Mutations in a nanobody against a Streptomyces inhibitor I9 domain

The target was an inhibitor I9 domain-containing protein from an unclassified Streptomyces, possibly a single domain of it.

Target sequence: MIRYVGQSAGAAAAAPADWPTYLITVRRGLDPGTVARSYGITPVHVYRHALNGFAAPLSPEQVTALQETPLVESVEEDGAASGAGATA

Starting nanobody binder, numbered sequentially along the chain: QVQLVESGGGSVQPGESLRLSCQASGRLSYFLALAWYRQAPGKQRELVARIDAGGATEYGDSAWGRFTISRDNTRNTVYLQMTSLNVEDTAVYYCNGERFDDDDPSTTVDYWGRGTQVTVSS

Structure prediction before any mutation:
Amino acid sequence: MIRYVGQSAGAAAAAPADWPTYLITVRRGLDPGTVARSYGITPVHVYRHALNGFAAPLSPEQVTALQETPLVESVEEDGAASGAGATA
Amino acid sequence: QVQLVESGGGSVQPGESLRLSCQASGRLSYFLALAWYRQAPGKQRELVARIDAGGATEYGDSAWGRFTISRDNTRNTVYLQMTSLNVEDTAVYYCNGERFDDDDPSTTVDYWGRGTQVTVSS
Repeated sequence: MIRYVGQSAGAAAAAPADWPTYLITVRRGLDPGTVARSYGITPVHVYRHALNGFAAPLSPEQVTALQETPLVESVEEDGAASGAGATA
Repeated sequence: QVQLVESGGGSVQPGESLRLSCQASGRLSYFLALAWYRQAPGKQRELVARIDAGGATEYGDSAWGRFTISRDNTRNTVYLQMTSLNVEDTAVYYCNGERFDDDDPSTTVDYWGRGTQVTVSS
């Protein structure tokens, strides 16, 4: 049996729906889904054409980590898109 | 070319501790995940510990509670702290790193060290 250890147990940041959504631009040529997975992030969307990146609700710790990696070109907070007429 | 070089192996008695180091020739910050595996004679290679780029860790059943993986990006080194060693921990320990392929960055590759021997005996 393999057990996961390393993140603070029960140190629940707000649920992902409570975190702001960020747009992450990944370095050209790198697979954005692979980068997200390596940070334990489940994206709400992955972009592979005009934007090479992903969108996800992120904790402050995740934002800091992504801002510090050479694999990511930018981290930008997306506007609130819930319930107010967000488009696909 | 990226190289991973293990050190810190040796012979110890049951109950003792040992710390393994894995030095990368490139920057650790380019790795998606770093891990320690081990293989004892006649057994399949097994995961001991993994740390992903976000710092989350995963341990194999044999290591849980006794071993700790950590990384120091400043020194380009990943460590395995082993405590409460017993004879079943005798194995060759391998450093592993997954990163994007320099020649085709749309894919990933695994790099492996040559291994370091850990022997636990009375």

Nothing was measured in the laboratory, and all structures and effects on binding were computed predictions.

1. The first candidate carried L32T+A53S+T57E+S106L. In the starting binder, L32 of CDR1 lay against target T34 and S38, while A53 of CDR2 touched target S38 and Y39 and shared a backbone hydrogen bond with S38. Binder T57 grazed target Y4, V5 and G6, and binder S106 grazed target G29. The prediction was a large loss in affinity, and the starting design remained the current lead. No reliable binding pose emerged. Putting polar groups in place of the nonpolar side chains that met the target helix may have been costly, but no mutation was isolated.

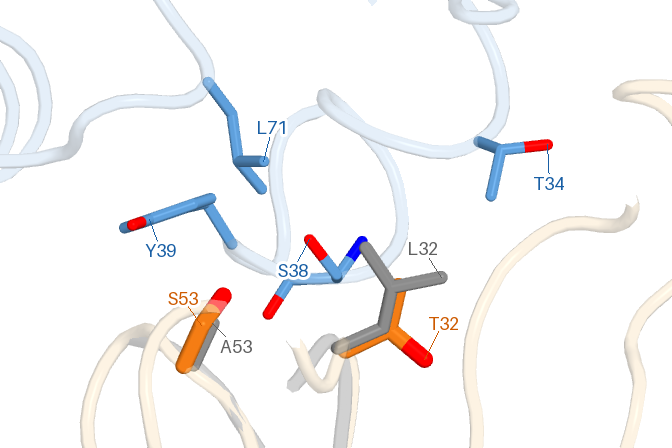
Binder mutations A53S and L32T, overlaid on the earlier pose near target T34, S38, Y39 and L71, with old side chains gray, new ones orange and target residues blue. These views use one predicted model apiece and draw its polar contacts as dashes; the text follows the consensus of the predictions, so the two can differ.

2. A56R changed a CDR2 alanine that had no stable contact with the target. Once it was made, the modelled interaction was about as strong as before, and the current lead was kept. The arginine only brushed target G40, which suggested that there was room for a long side chain but no useful partner for its charge.

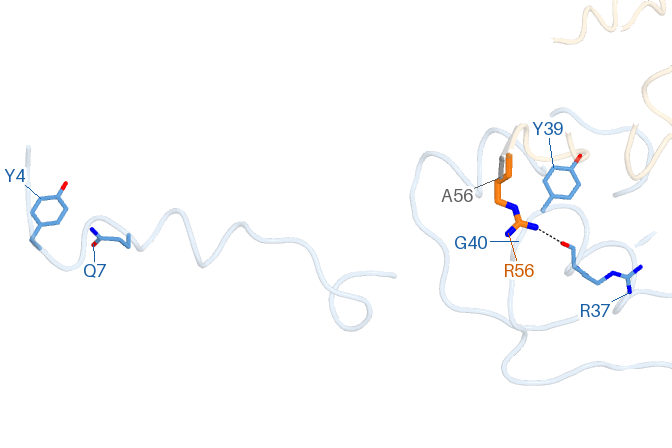
Binder mutation A56R, with target R37, Y39 and G40 among the residues drawn.

3. Y59V replaced a CDR2 tyrosine that lightly touched target R3. Its computed effect on binding was neutral, and it was not carried forward. The valine had no lasting contact with the target, so the ring's glancing contact had probably contributed little.

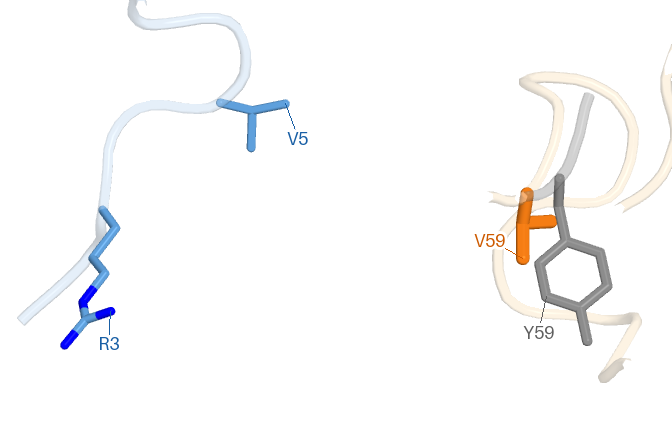
Binder mutation Y59V, shown with target R3 and V5.

4. The next candidate combined A53G+G55D+Y59H+F100L. Binder F100, in CDR3, rested on a largely hydrophobic patch formed by target L30, T34, V35 and L71. Binder A53 met target S38 and Y39, Y59 skimmed target R3, and G55 had no stable contact. The predicted result was a steep regression from the current lead, and the set was dropped. The model could not place the binder with confidence. Losing the alanine methyl group and the phenyl ring may have left the interface poorly filled, although the other mutations could have contributed.

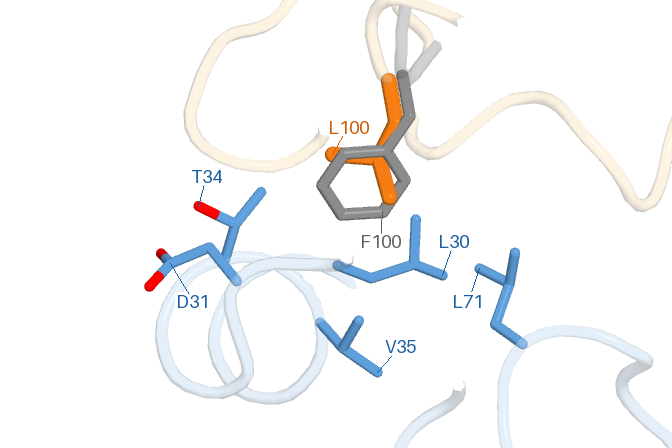
Binder mutation F100L, overlaid on the earlier pose with target L30, D31, T34, V35 and L71.

5. S106D altered the CDR3 serine that had marginal contact with target G29. With it in place, the binder was expected to bind far more weakly, and the current lead stood. No dependable pose was found, a result that so light a contact did not explain. The loop may have needed a small residue here, and another negative charge close to binder D101 through D104 could have added strain.

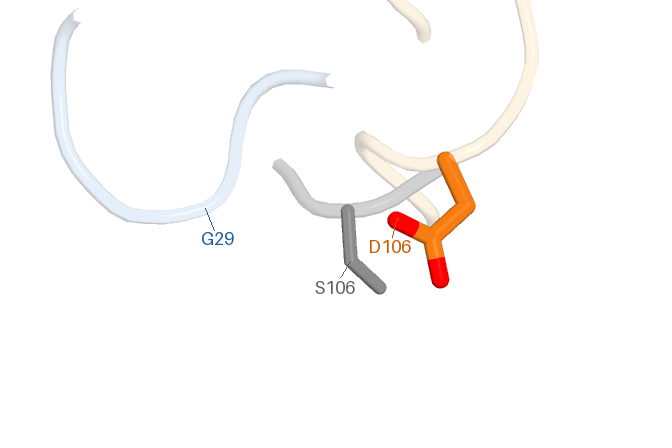
Binder mutation S106D, shown with target G29.

6. Y30V exchanged a CDR1 tyrosine that lay against target P70. The prediction was a gain in affinity, and this candidate became the current lead. The valine kept the contact with P70, the pose shifted, and the backbone of neighboring binder S29 gained a hydrogen bond to target T69. A compact hydrophobic side chain probably covered the proline well enough while letting CDR1 settle more closely against this target loop.

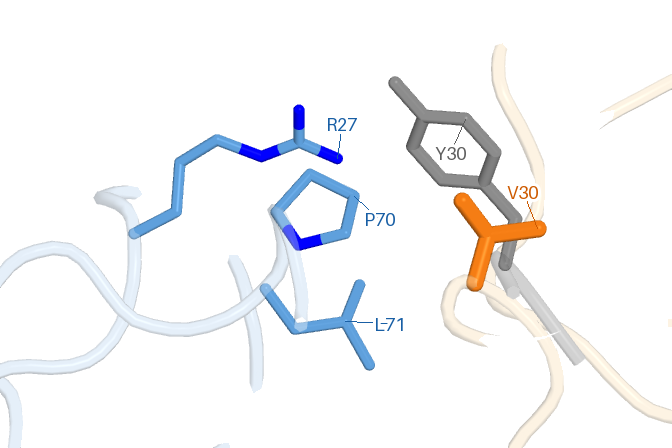
Binder mutation Y30V, shown with target R27, P70 and L71.

7. S29T changed the adjacent CDR1 residue. In the current lead, this serine hydrogen-bonded to the backbone of target E68, touched target T69 and bonded to it through its own backbone. Once the mutation was made, the modelled interaction was strengthened, and the candidate took over as the current lead. The pose shifted again, but the threonine made the same contacts, so they did not explain the gain. Threonine retains the hydroxyl and adds a branching methyl group, which may have steadied the bonding geometry.

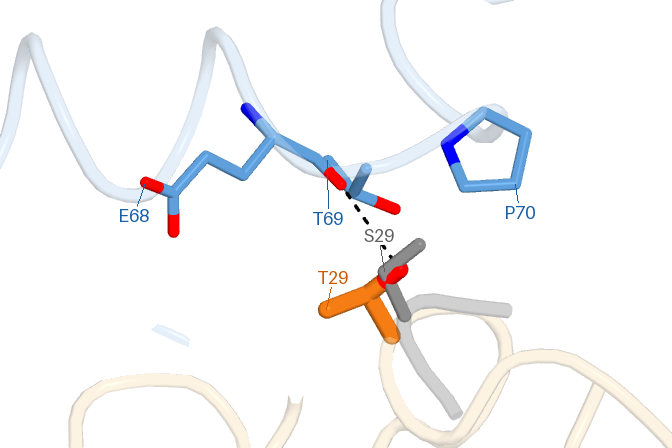
Binder mutation S29T, shown with target E68, T69 and P70.

8. V30I+A53N+F100L+P105D involved all three CDRs. Binder V30 had touched target P70, A53 had met target S38 and Y39, F100 had covered the hydrophobic patch, and P105 had grazed target G29 and L30. The computed effect on binding was strongly unfavorable, and none of the mutations was retained. The binder had no well-defined pose. Asparagine may have fitted poorly in the alanine's place, and leucine may have covered the patch less fully than a flat ring, but the effects could not be separated.

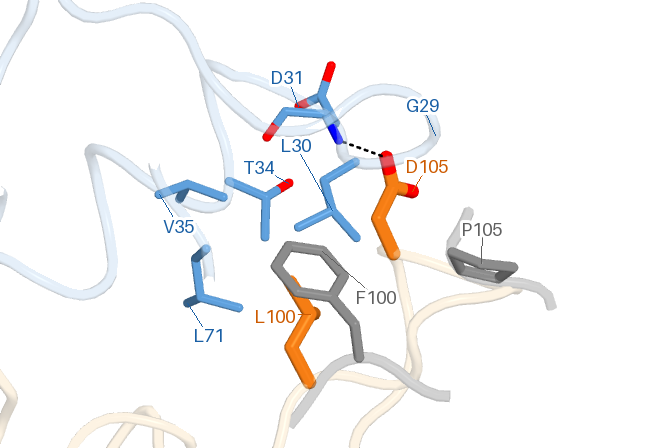
Binder mutations F100L and P105D, shown with target G29, L30, D31, T34, V35 and L71.

9. Another candidate carried L32M+D52Y+G54N+F100L. Binder L32, D52 and G54 all converged on target S38, G54 through a hydrogen bond between backbones. L32 also touched target T34, as did binder F100 on its patch. The model predicted a severe regression, leaving the current lead unchanged. It gave no trustworthy pose. Larger residues at binder positions 52 and 54 could have crowded the close approach to the helix. F100L had recurred in several weakened candidates, but always alongside other mutations, so its own cost was uncertain.

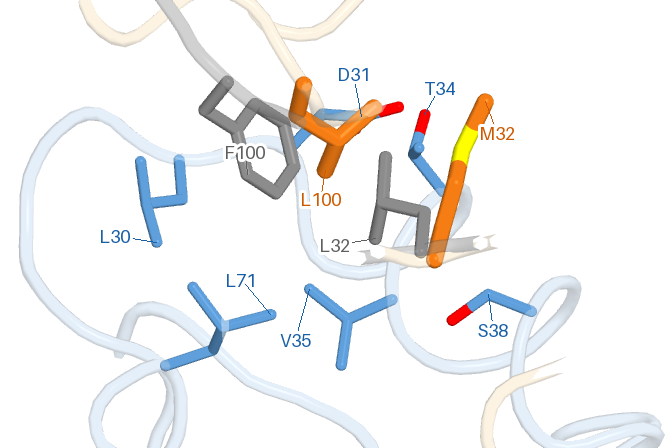
Binder mutations F100L and L32M, overlaid on the earlier pose with target L30, T34, V35, S38 and L71.

10. T107K replaced a CDR3 threonine with no persistent target contact. With this mutation, the binder was expected to bind about as well as the current lead, which was kept. The lysine also stayed clear of the target, and its charge was presumably accommodated by solvent.

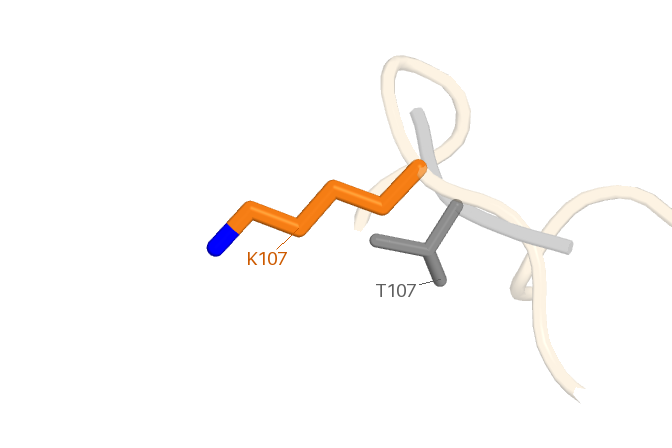
Binder mutation T107K, with no target residue near enough to be drawn.

11. V30Y+R50K+D52I+P105G included a return to the original tyrosine in CDR1. Binder V30 had touched target P70, D52 had touched target S38, P105 had brushed target G29 and L30, and R50 had no stable contact. The prediction was a large loss in affinity, and the candidate was set aside. The tyrosine and isoleucine kept their predecessors' partners, the lysine found none, and G105 gained a hydrogen bond between its backbone and that of target D31. However, binder T29 lost its bond to the backbone of target E68. Together with candidate 6, this suggested that a bulky ring at binder position 30 disturbed its neighbor's hydrogen bonding, though the other mutations may have shared in the loss.

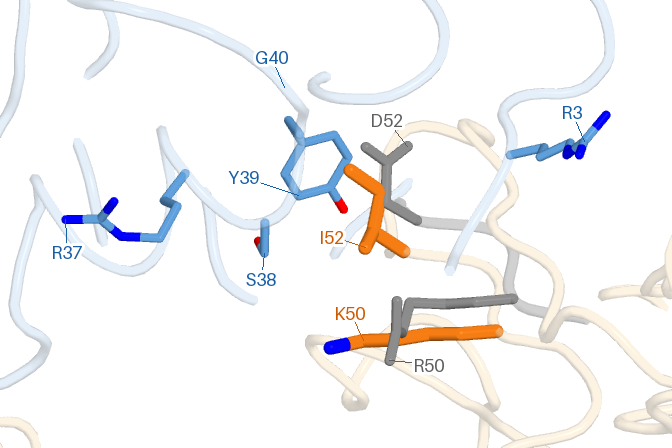
Binder mutations D52I and R50K, with target R37, S38, Y39 and G40 among the residues drawn.

12. F100Y added a hydroxyl to the binder ring that lay on target L30, T34, V35 and L71. Once it was made, the modelled interaction was badly undermined, and the current lead stayed in place. No pose could be assigned with confidence. Since this was the only mutation, aromatic character alone was evidently insufficient. The patch probably required a close nonpolar fit, with neither space nor a hydrogen-bonding partner for the hydroxyl.

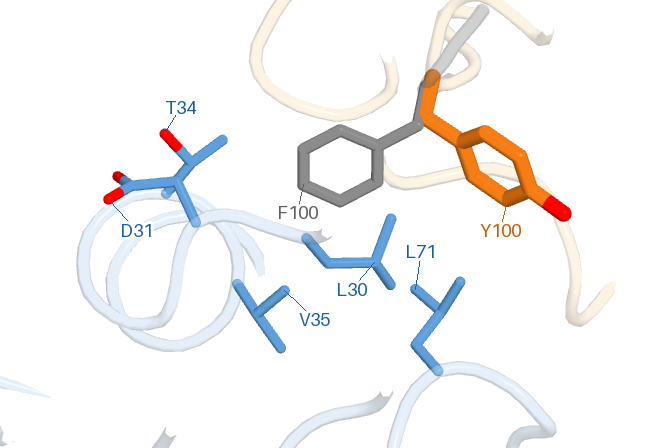
Binder mutation F100Y, shown with target L30, D31, T34, V35 and L71.

13. R99A+D102E+P105G+T107K was confined to CDR3. Of the original residues, only P105 reached the target, lightly touching its G29 and L30. The computed effect on binding was favorable, and all four mutations entered the current lead. Binder G105 formed a backbone hydrogen bond with the backbone of target D31, while the other new residues remained out of steady contact. Unlike proline, glycine has a backbone NH and considerable freedom to turn, either of which could have enabled the bond. P105G was thus a plausible contributor, but it was never tested alone, and the same bond had not rescued candidate 11.

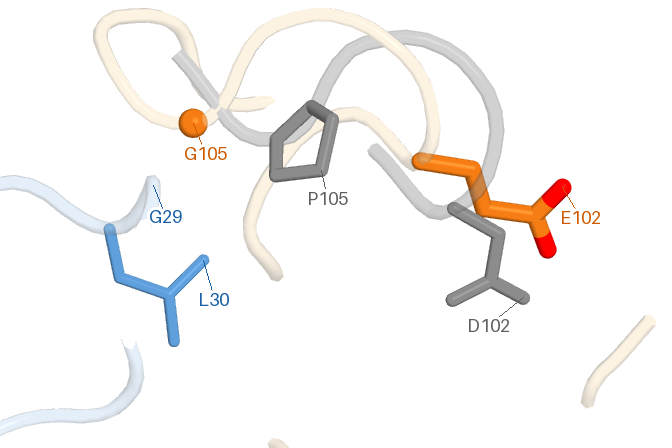
Binder mutations P105G and D102E, shown with target G29 and L30.

14. The next candidate was T29Q+L32I+F100N+T108S. Binder T29 had bonded to target E68 and T69, L32 had rested on target T34 and S38, and T108 had grazed T34. Binder F100 by then touched target D31 as well as the hydrophobic patch. The predicted outcome was a major regression, and the current lead was retained. The model found no convincing pose. A small polar asparagine seemed ill suited to the patch, and glutamine may have been too long to reproduce the threonine's bonding, but neither effect was isolated.

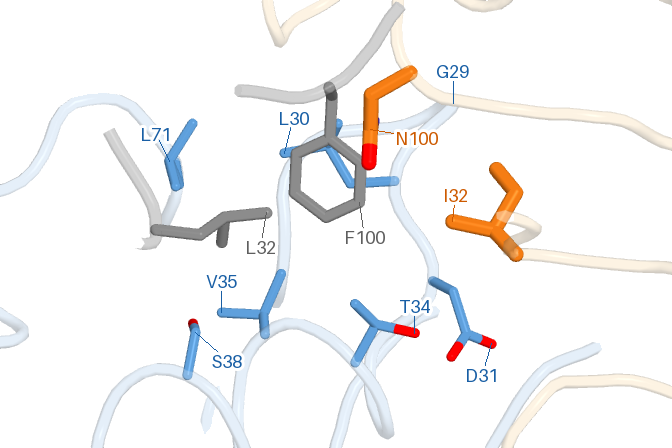
Binder mutations F100N and L32I, shown with target L30, T34, V35, S38 and L71 and nearby residues.

15. T29I+F100Y+G105R+S106Q altered CDR1 and CDR3. Binder T29 had bonded to target E68 and T69, F100 had occupied the patch, G105 had bonded to target D31, and S106 had skimmed target G29 and D31. With these mutations, the binder was expected to bind much more weakly, and they were discarded. Its placement on the target was unresolved. F100Y had caused a large predicted loss by itself and may have sufficed here, leaving the effects of the others unknown.

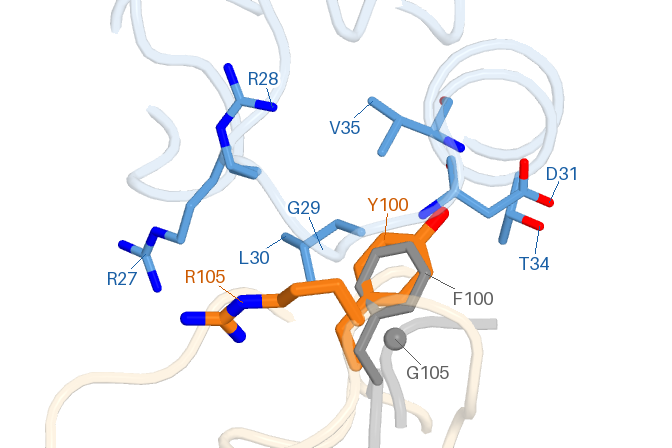
Binder mutations F100Y and G105R, overlaid on the earlier pose with target R27 through D31, T34 and V35.

16. T29L+V30I+D52T+G105L changed binder residues that had engaged target E68 and T69 (T29), P70 (V30), S38 (D52) and D31 (G105). The prediction was a large loss in affinity, and the current lead was unchanged. Binder L29 lay instead against target R27 and L71, I30 touched target P70 and L71, and L105 touched target G29 and L30. Binder T52 gained a hydrogen bond to the backbone of target S38, but the bonds from binder positions 29 and 105 were gone. The new, mostly nonpolar contacts apparently did not make up for those bonds, although no single mutation could be blamed.

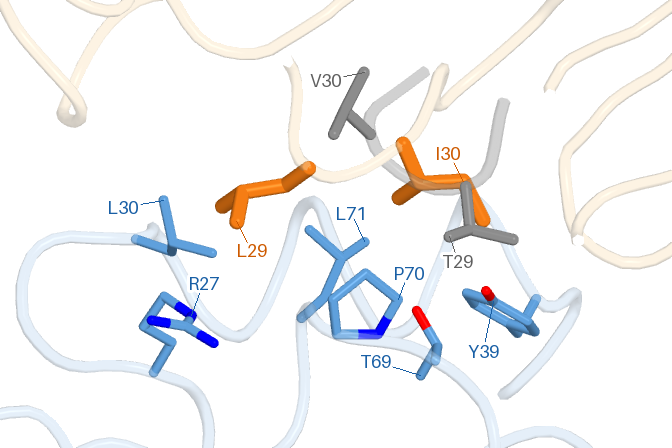
Binder mutations T29L and V30I, with the earlier binder overlaid on the new pose, near target R27, T69, P70 and L71.

The best design overall was candidate 13, which carried S29T+Y30V+R99A+D102E+P105G+T107K. It had a confidently modelled interface and was predicted to bind far better than the starting design.

Final binder sequence: QVQLVESGGGSVQPGESLRLSCQASGRLTVFLALAWYRQAPGKQRELVARIDAGGATEYGDSAWGRFTISRDNTRNTVYLQMTSLNVEDTAVYYCNGEAFDEDDGSKTVDYWGRGTQVTVSS

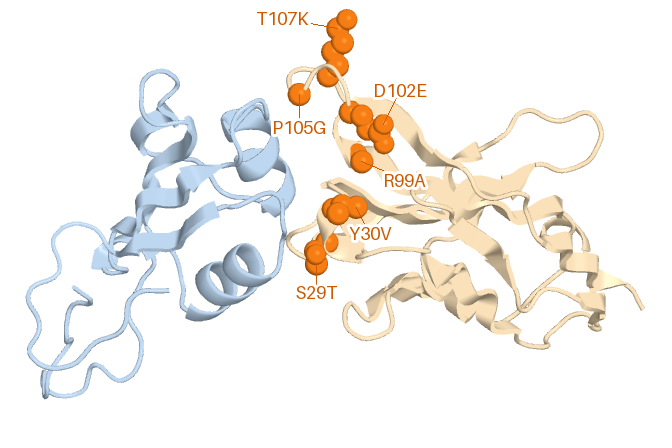
The whole final complex, with the target pale blue, the binder pale orange and the side chains that differ from the start as orange spheres.

The predictions favored phenylalanine at binder position 100, covering target L30, T34, V35 and L71 and reaching D31. In CDR1, they favored a small hydroxyl-bearing residue at 29, preferably threonine, bonded to target E68 and T69, and a compact valine at 30 against target P70. Binder R27, which was never varied, also bonded to the backbone of target E68. Around target S38, the best design kept binder L32 and D52 for side-chain contact and the small A53 and G54 for backbone hydrogen bonds, although these were only ever mutated in combinations. Glycine at binder position 105 accompanied a backbone bond to target D31.

The clearest things to avoid, according to the predictions, were tyrosine at binder positions 100 and 30 and aspartate at 106. Every candidate that replaced F100, or exchanged T29 for a residue without a hydroxyl, fared far worse. The single mutations at peripheral binder positions 56, 59 and 107 were tolerated but offered no predicted gain.